Designing a minibinder against the quinol monooxygenase YgiN

Target, YgiN from Microbacterium: MIRTILTFDVPLDRIDSILDAYEREDILQRSMDEAGGVAADISVATDGSGRVLVTALWPDEAAYQRWVDNPFRAESNGRLGELMNGVVGVGQTFRVMSGAEG

Starting binder, 80 residues: SRIEEELRERFEELRERLEELVELGEGSEELEEEYKDLMNQANFYLFSPGGDESESHQELLEAKQEAIEAYEEYYEANNQ

Structure prediction before any mutation:
Amino acid sequence: MIRTILTFDVPLDRIDSILDAYEREDILQRSMDEAGGVAADISVATDGSGRVLVTALWPDEAAYQRWVDNPFRAESNGRLGELMNGVVGVGQTFRVMSGAEG
Amino acid sequence: SRIEEELRERFEELRERLEELVELGEGSEELEEEYKDLMNQANFYLFSPGGDESESHQELLEAKQEAIEAYEEYYEANNQ
Repeated sequence: MIRTILTFDVPLDRIDSILDAYEREDILQRSMDEAGGVAADISVATDGSGRVLVTALWPDEAAYQRWVDNPFRAESNGRLGELMNGVVGVGQTFRVMSGAEG
Repeated sequence: SRIEEELRERFEELRERLEELVELGEGSEELEEEYKDLMNQANFYLFSPGGDESESHQELLEAKQEAIEAYEEYYEANNQ
């Protein structure tokens, strides 16, 4: 499996709007549906820094590549895109070697 | 990805047009709207779930940054 992470820092007063935009666009669920993804979530750091983490788990690299190439990503209504002006995201990709379930 | 390449090319073209307007001492409301729309599309792409996976992704980030810098120069030239 492939795990992707995206992190970015935003002002604390913008976090609720950003989370609402992700929810309204249903982008987490849409990425799973479009590419056959396993799971995705968005999280906020507990230290009050304003750091946001978007993670996703893909069954393989081909599934992730289908999402990378998916036209939905280029045809947004613009709300999330506007909110992210001036925000720098850092993305990383990992191969999952082992795991456990609760 | 082909989407990343297309967005990169649009940023590069936009940067060149902005630089030309600065040299001419001119403004364009149409180009300002194009900049805003392209930024929104690119940010939506870049902040969708995903990682840093390719050279085309890095080239898009670089082209976006260069267009931002060109737009700042354009804005200052047209607003003193």

The target site combines hydrophobic residues, such as Phe8, Leu28, Val54 and Met84, with polar ones, such as Tyr64, Asp69 and Arg73. The binder meets it with its N-terminus, its second helix (including Phe44, Tyr45 and Phe47) and the following loop (Ser48 to Asp52).

All structures and effects here are computed predictions, and real binding may differ. Each mutant carries one or two swaps in the binder and is compared with the parent sequence, the best design up to that point.

1. In the p.Tyr45Trp mutant, predicted recognition of the target is poorer than in the parent sequence. Tyr45, on helix 2, lies against target Arg73 and hydrogen-bonds to the backbone of target Val68. Tryptophan keeps the Arg73 contact but loses the Val68 bond, probably because it lacks the hydroxyl. Tyrosine stays.

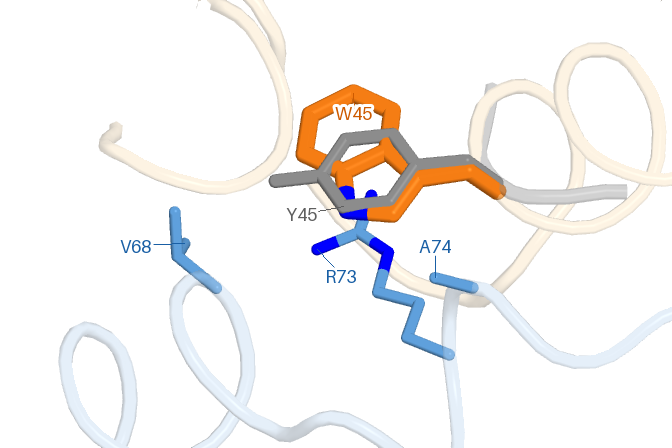
The p.Tyr45Trp swap near target Val68, Arg73 and Ala74, with the old side chain gray, the new one orange and target residues blue. Only one of the repeated predictions is pictured each time, with dashes for its possible hydrogen bonds; the discussion ignores those that don't recur across predictions.

2. When p.Phe44Ser is introduced, modelled binding improves. Phe44, on helix 2, rests against target residues including Ile27, Phe72 and Leu80. Serine trades this packing for hydrogen bonds to the backbone of target Arg73 and Glu75, and binder Tyr45 gains a backbone bond to Arg73. A small polar residue may let the two backbones approach more closely. This mutant becomes the parent sequence.

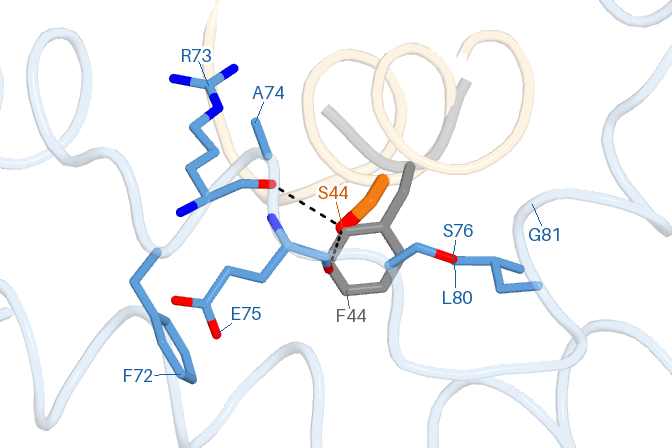
The p.Phe44Ser swap near target Phe72, Arg73, Glu75 and Leu80.

3. Together, p.Ile3Leu and p.Phe47Arg greatly weaken predicted binding, and no reliable complex emerges. In the parent, Ile3 on helix 1 touches target Asp69 and Pro71, while Phe47 sits among target Phe8, Met84 and Val87. Burying a charge in that hydrophobic patch is plausibly costly, although neither swap is tested alone. Both are dropped.

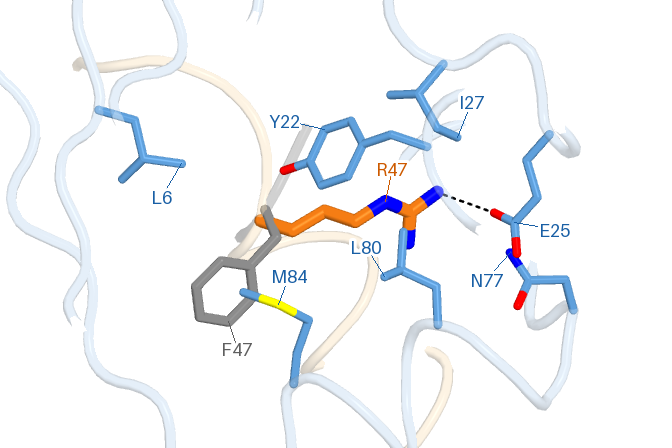
The p.Phe47Arg swap near target Leu6, Tyr22, Leu80 and Met84.

4. If we introduce p.Ile3Val and p.Glu53Gln, we see tighter predicted binding. The smaller valine still reaches target Asp69 and Pro71. Loop residue 53 loses its charge and shifts from target Gln92 to Gly91, while binder Gly51 and Asp52 gain backbone hydrogen bonds to target Thr93 and Tyr64, respectively. The loop seems better seated, but either swap could be responsible. Both enter the parent sequence.

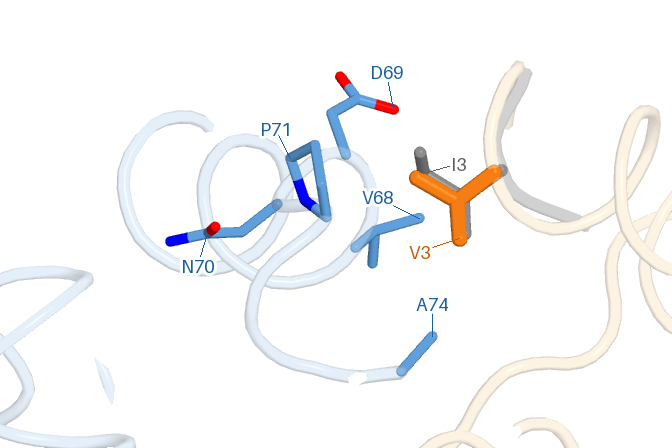
The p.Ile3Val swap near target Asp69, Pro71 and Ala74.

5. With p.Phe47Met and p.Asp52Leu, computed recognition is far poorer. Methionine keeps target Phe8 and Met84 but loses Val87. In the loop, Asp52 hydrogen-bonds to target Tyr64 and forms a salt bridge with target Arg73, whereas leucine only grazes the surface. Losing these polar links is a likely cause, though Met47 may contribute. The parent sequence stands.

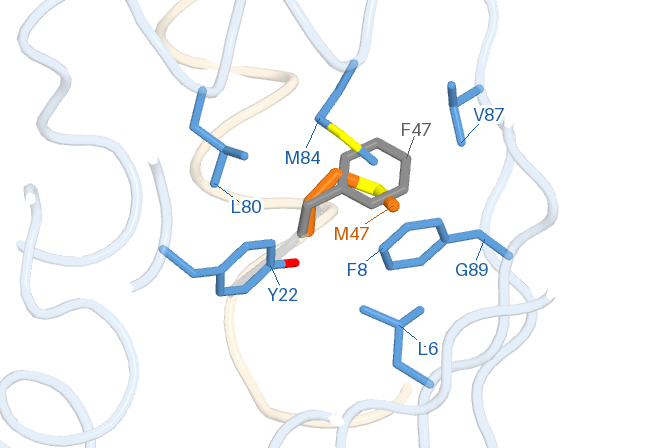
The p.Phe47Met swap near target Phe8, Tyr22, Met84 and Val87.

6. When p.Tyr45Glu and p.Leu46Asn are introduced, predicted binding declines sharply, and the binder cannot be placed with confidence. The swaps remove the ring lying against target Arg73 and Ala74, along with a leucine that brushes target Leu6. Glutamate might be expected to suit an arginine, but any such attraction apparently fails to compensate. Neither is kept.

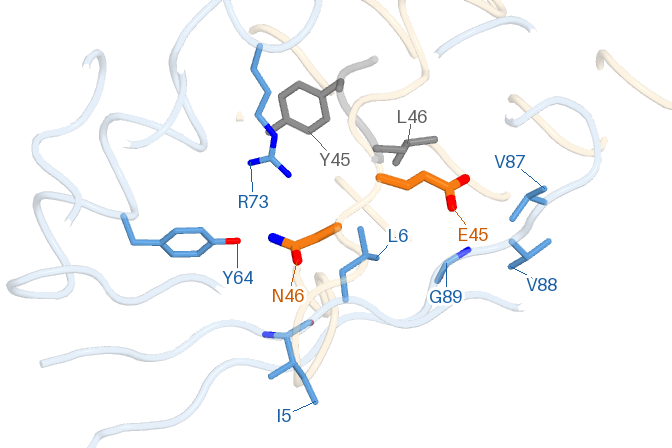
The p.Tyr45Glu and p.Leu46Asn swaps overlaid on the parent pose, near target Leu6, Tyr64 and Arg73.

7. The pair p.Asn40Met and p.Lys64Leu severely weakens modelled binding, leaving the pose uncertain. In the parent, Asn40 on helix 2 hydrogen-bonds to the backbone of target Glu82, and Lys64 on helix 3 only skims target Val87. Methionine cannot supply asparagine's bond, which may explain part of the loss. The pair is discarded.

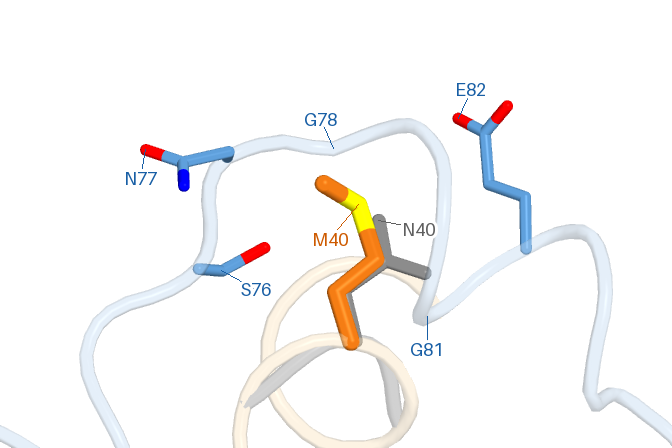
The p.Asn40Met swap overlaid on the parent pose, near target Ser76, Gly81 and Glu82.

8. If we introduce p.Phe47Met and p.Gly50Leu, we see much looser predicted binding. This time methionine retains the contacts of Phe47 and adds target Val88. Leu50 leans on target Arg73, but binder Ser48 loses that contact and binder Gly51 loses its bond to target Thr93. A bulky residue may distort the loop, although Met47 cannot be cleared. Neither swap is retained.

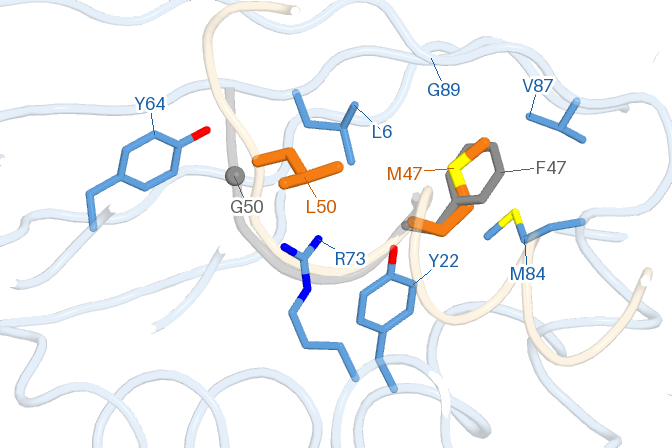
The p.Phe47Met and p.Gly50Leu swaps near target Tyr64, Arg73, Met84 and Val87.

9. In the mutant with p.Ser44Phe and p.Gln53Glu, both reversions, predicted recognition is far poorer. Phenylalanine again meets target Ile27, Phe72 and Leu80, but binder Val3 and Tyr45 lose target Pro71 and Ala74, respectively. Glu53 makes only slight contact near target Gly91. As in mutant 2, more hydrophobic contact at position 44 need not mean a better fit. Ser44 and Gln53 stay.

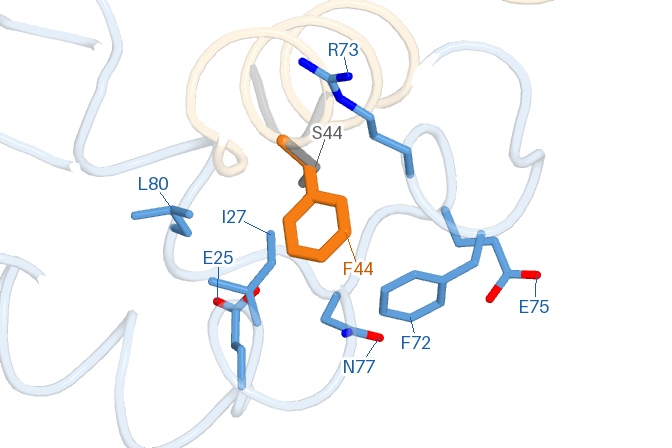
The p.Ser44Phe swap near target Ile27, Phe72, Arg73 and Leu80.

10. When p.Glu4Gln and p.Leu61Val are introduced, computed binding improves. Neither original residue, on helices 1 and 3, touches the target steadily, and the replacements merely brush target Val68 and Val88. New contacts arise elsewhere: binder Met39 with target Asn85, binder Pro49 with target Met32, and binder Lys64 with the backbone of target Val87. The effect is presumably indirect. Both swaps join the parent sequence.

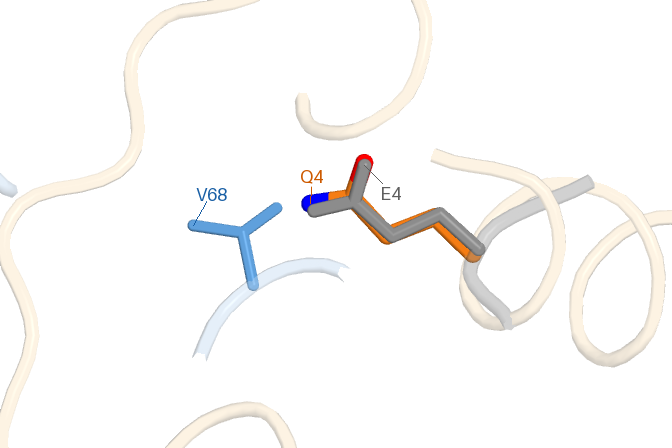
The p.Glu4Gln swap near target Val68.

11. Combining p.Asn40Tyr and p.Pro49His drastically weakens predicted binding, with no dependable binding mode. In the parent, loop residue Pro49 nestles among target Leu28, Ser31, Met32 and Val54. Histidine may be too large and polar for this pocket, and tyrosine may not reproduce the bond from Asn40 to target Glu82. The parent sequence is unchanged.

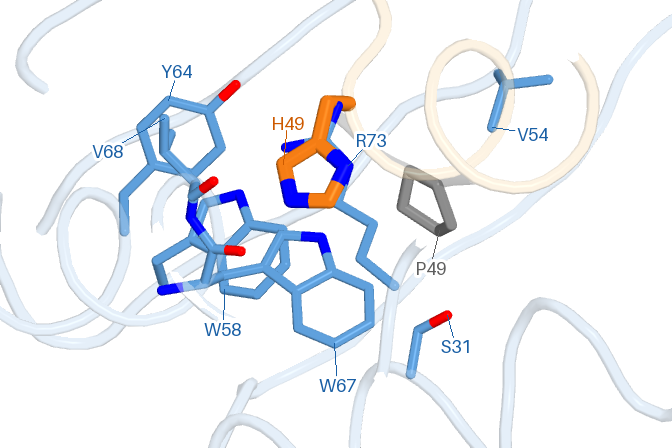
The p.Pro49His swap overlaid on the parent pose, near target Ser31, Val54 and Trp67.

12. If we introduce p.Gly51Gln and p.Gln53Ile, we see far looser modelled binding. The Gly51 backbone hydrogen-bonds to target Tyr64, Gln92 and Thr93. Glutamine adds packing against target Leu6 and Gly91 but keeps only the Tyr64 bond, while Ile53 loses target Gln92. Glycine's small size and flexibility probably help the loop meet this strand. Both swaps are dropped.

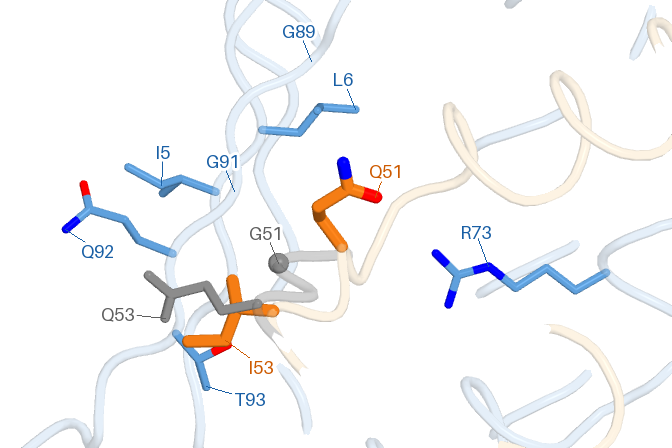
The p.Gly51Gln and p.Gln53Ile swaps near target Leu6, Gly91, Gln92 and Thr93.

13. In the p.Tyr45Met mutant, predicted recognition is much poorer. Methionine still touches target Arg73 and Ala74 but loses both the packing and the hydrogen bond with target Val68. Binder Asp52 also loses its salt bridge to target Arg73. Taken with mutant 1, this suggests that tyrosine's particular pairing of ring and hydroxyl matters. Tyrosine is retained.

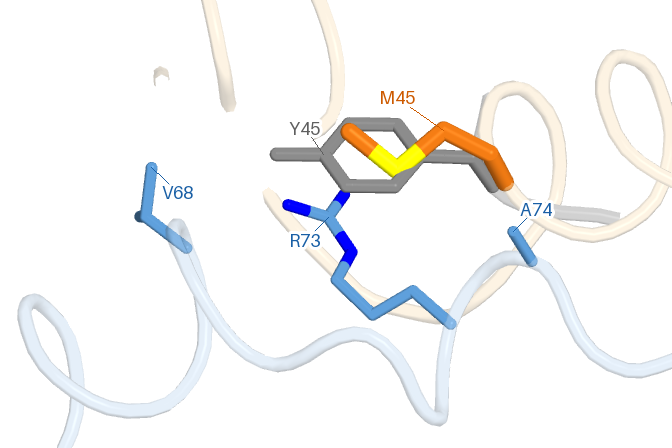
The p.Tyr45Met swap near target Val68, Arg73 and Ala74.

14. When p.Lys64Gln is introduced, predicted binding holds roughly steady. The hydrogen bond from Lys64 to the backbone of target Val87 disappears, and glutamine finds no lasting partner. This peripheral bond therefore seems to contribute little. With no gain, the parent sequence keeps lysine.

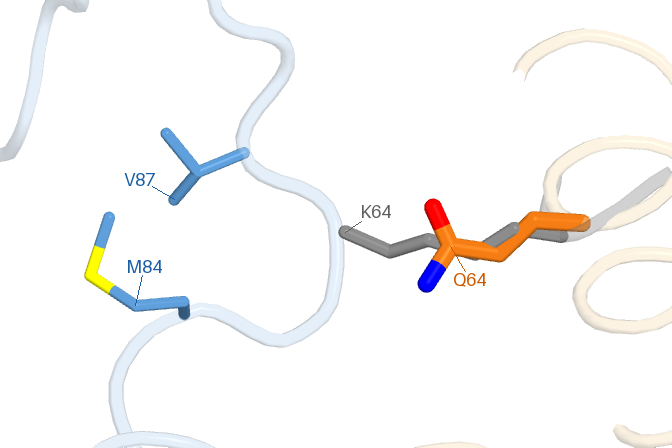
The p.Lys64Gln swap near target Met84 and Val87.

15. Together, p.Leu46Ala and p.Asp52Pro greatly weaken computed binding. Alanine, like leucine, only grazes target Leu6. Proline gives up the links from Asp52 to target Tyr64 and Arg73, and the neighboring glycines rearrange their hydrogen bonds. This echoes mutant 5 and points toward Asp52, although that position is never changed alone. Neither swap is kept.

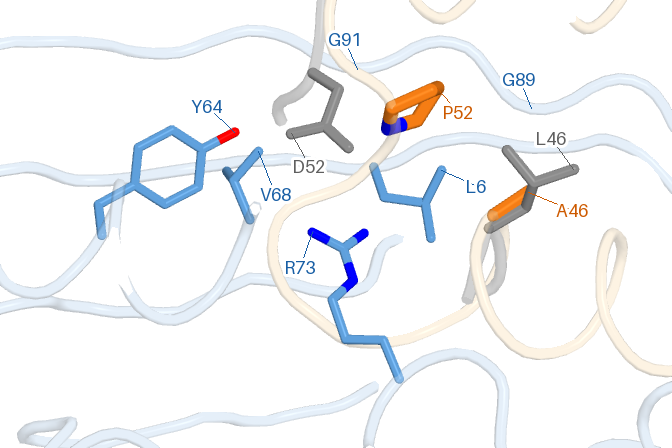
The p.Asp52Pro and p.Leu46Ala swaps near target Leu6, Tyr64 and Arg73.

16. If we introduce p.Pro49Ile and p.Gln53Ser, we see much looser predicted binding. Isoleucine touches target Leu28, Ser31 and Trp67 but misses Met32 and Val54. The short serine loses target Gln92 and hardly reaches Gly91. Proline's compact, rigid ring may matter beyond its hydrophobicity, though either swap could cause the loss. The parent sequence stands.

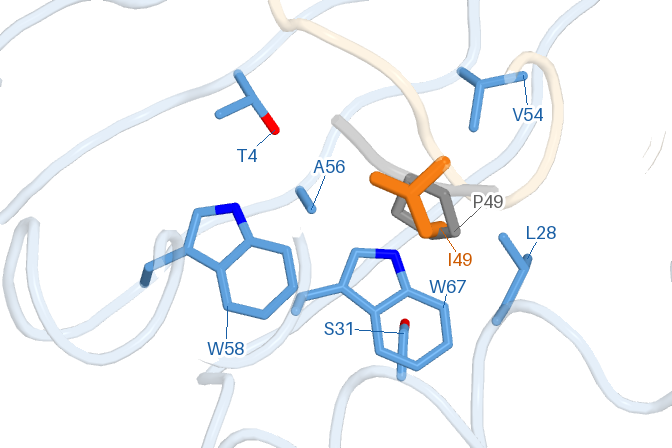
The p.Pro49Ile swap near target Leu28, Ser31, Val54 and Trp67.

17. In the p.Leu7Arg mutant, modelled recognition is far poorer. Leu7, on helix 1, scarcely touches target Ala74, and arginine makes no steady contact, so direct contacts explain little. Binder Ser1, however, loses its hold on target Val68 and Asp69, suggesting that leucine helps position the helix. Leucine stays.

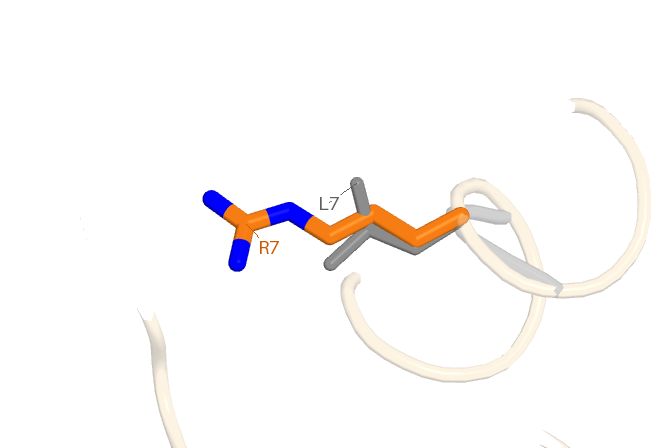
The p.Leu7Arg swap, with the parent binder overlaid on the mutant's pose and no target residue near enough to draw.

The best design is mutant 10, which carries p.Ile3Val, p.Glu4Gln, p.Phe44Ser, p.Glu53Gln and p.Leu61Val. It is predicted to bind far better than the starting binder, and its interface is modelled with confidence.

Final binder: SRVQEELRERFEELRERLEELVELGEGSEELEEEYKDLMNQANSYLFSPGGDQSESHQELVEAKQEAIEAYEEYYEANNQ

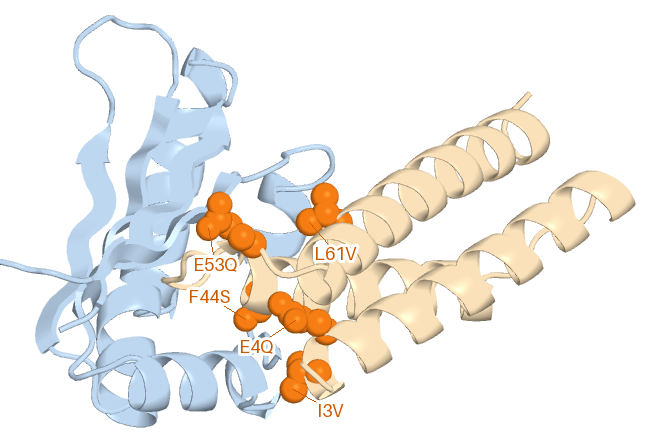
The final complex, with the target pale blue, the binder pale orange and side chains that differ from the start as orange spheres.

For this target, the predictions favor an interface carried by the end of binder helix 2 and the following loop. Single swaps give the firmest guidance: a small polar residue at 44, tyrosine at 45 to bridge target Val68 and Arg73, and leucine rather than arginine at 7.

Paired swaps more tentatively favor Phe47 against target Phe8, Met84 and Val87, a compact Pro49 in the pocket beside target Leu28, and glycines at 50 and 51. They also support Asp52 for target Tyr64 and Arg73, neutral Gln53 beside target Gly91 and Gln92, and Asn40 for the backbone of target Glu82. At the margins, the favored design has Val3, Gln4 and Val61, while position 64 tolerates glutamine.

The predictions argue against adding bulk at 44 or within the loop, placing charge in the hydrophobic patch, and trading well-placed hydrogen bonds for extra hydrophobic contact.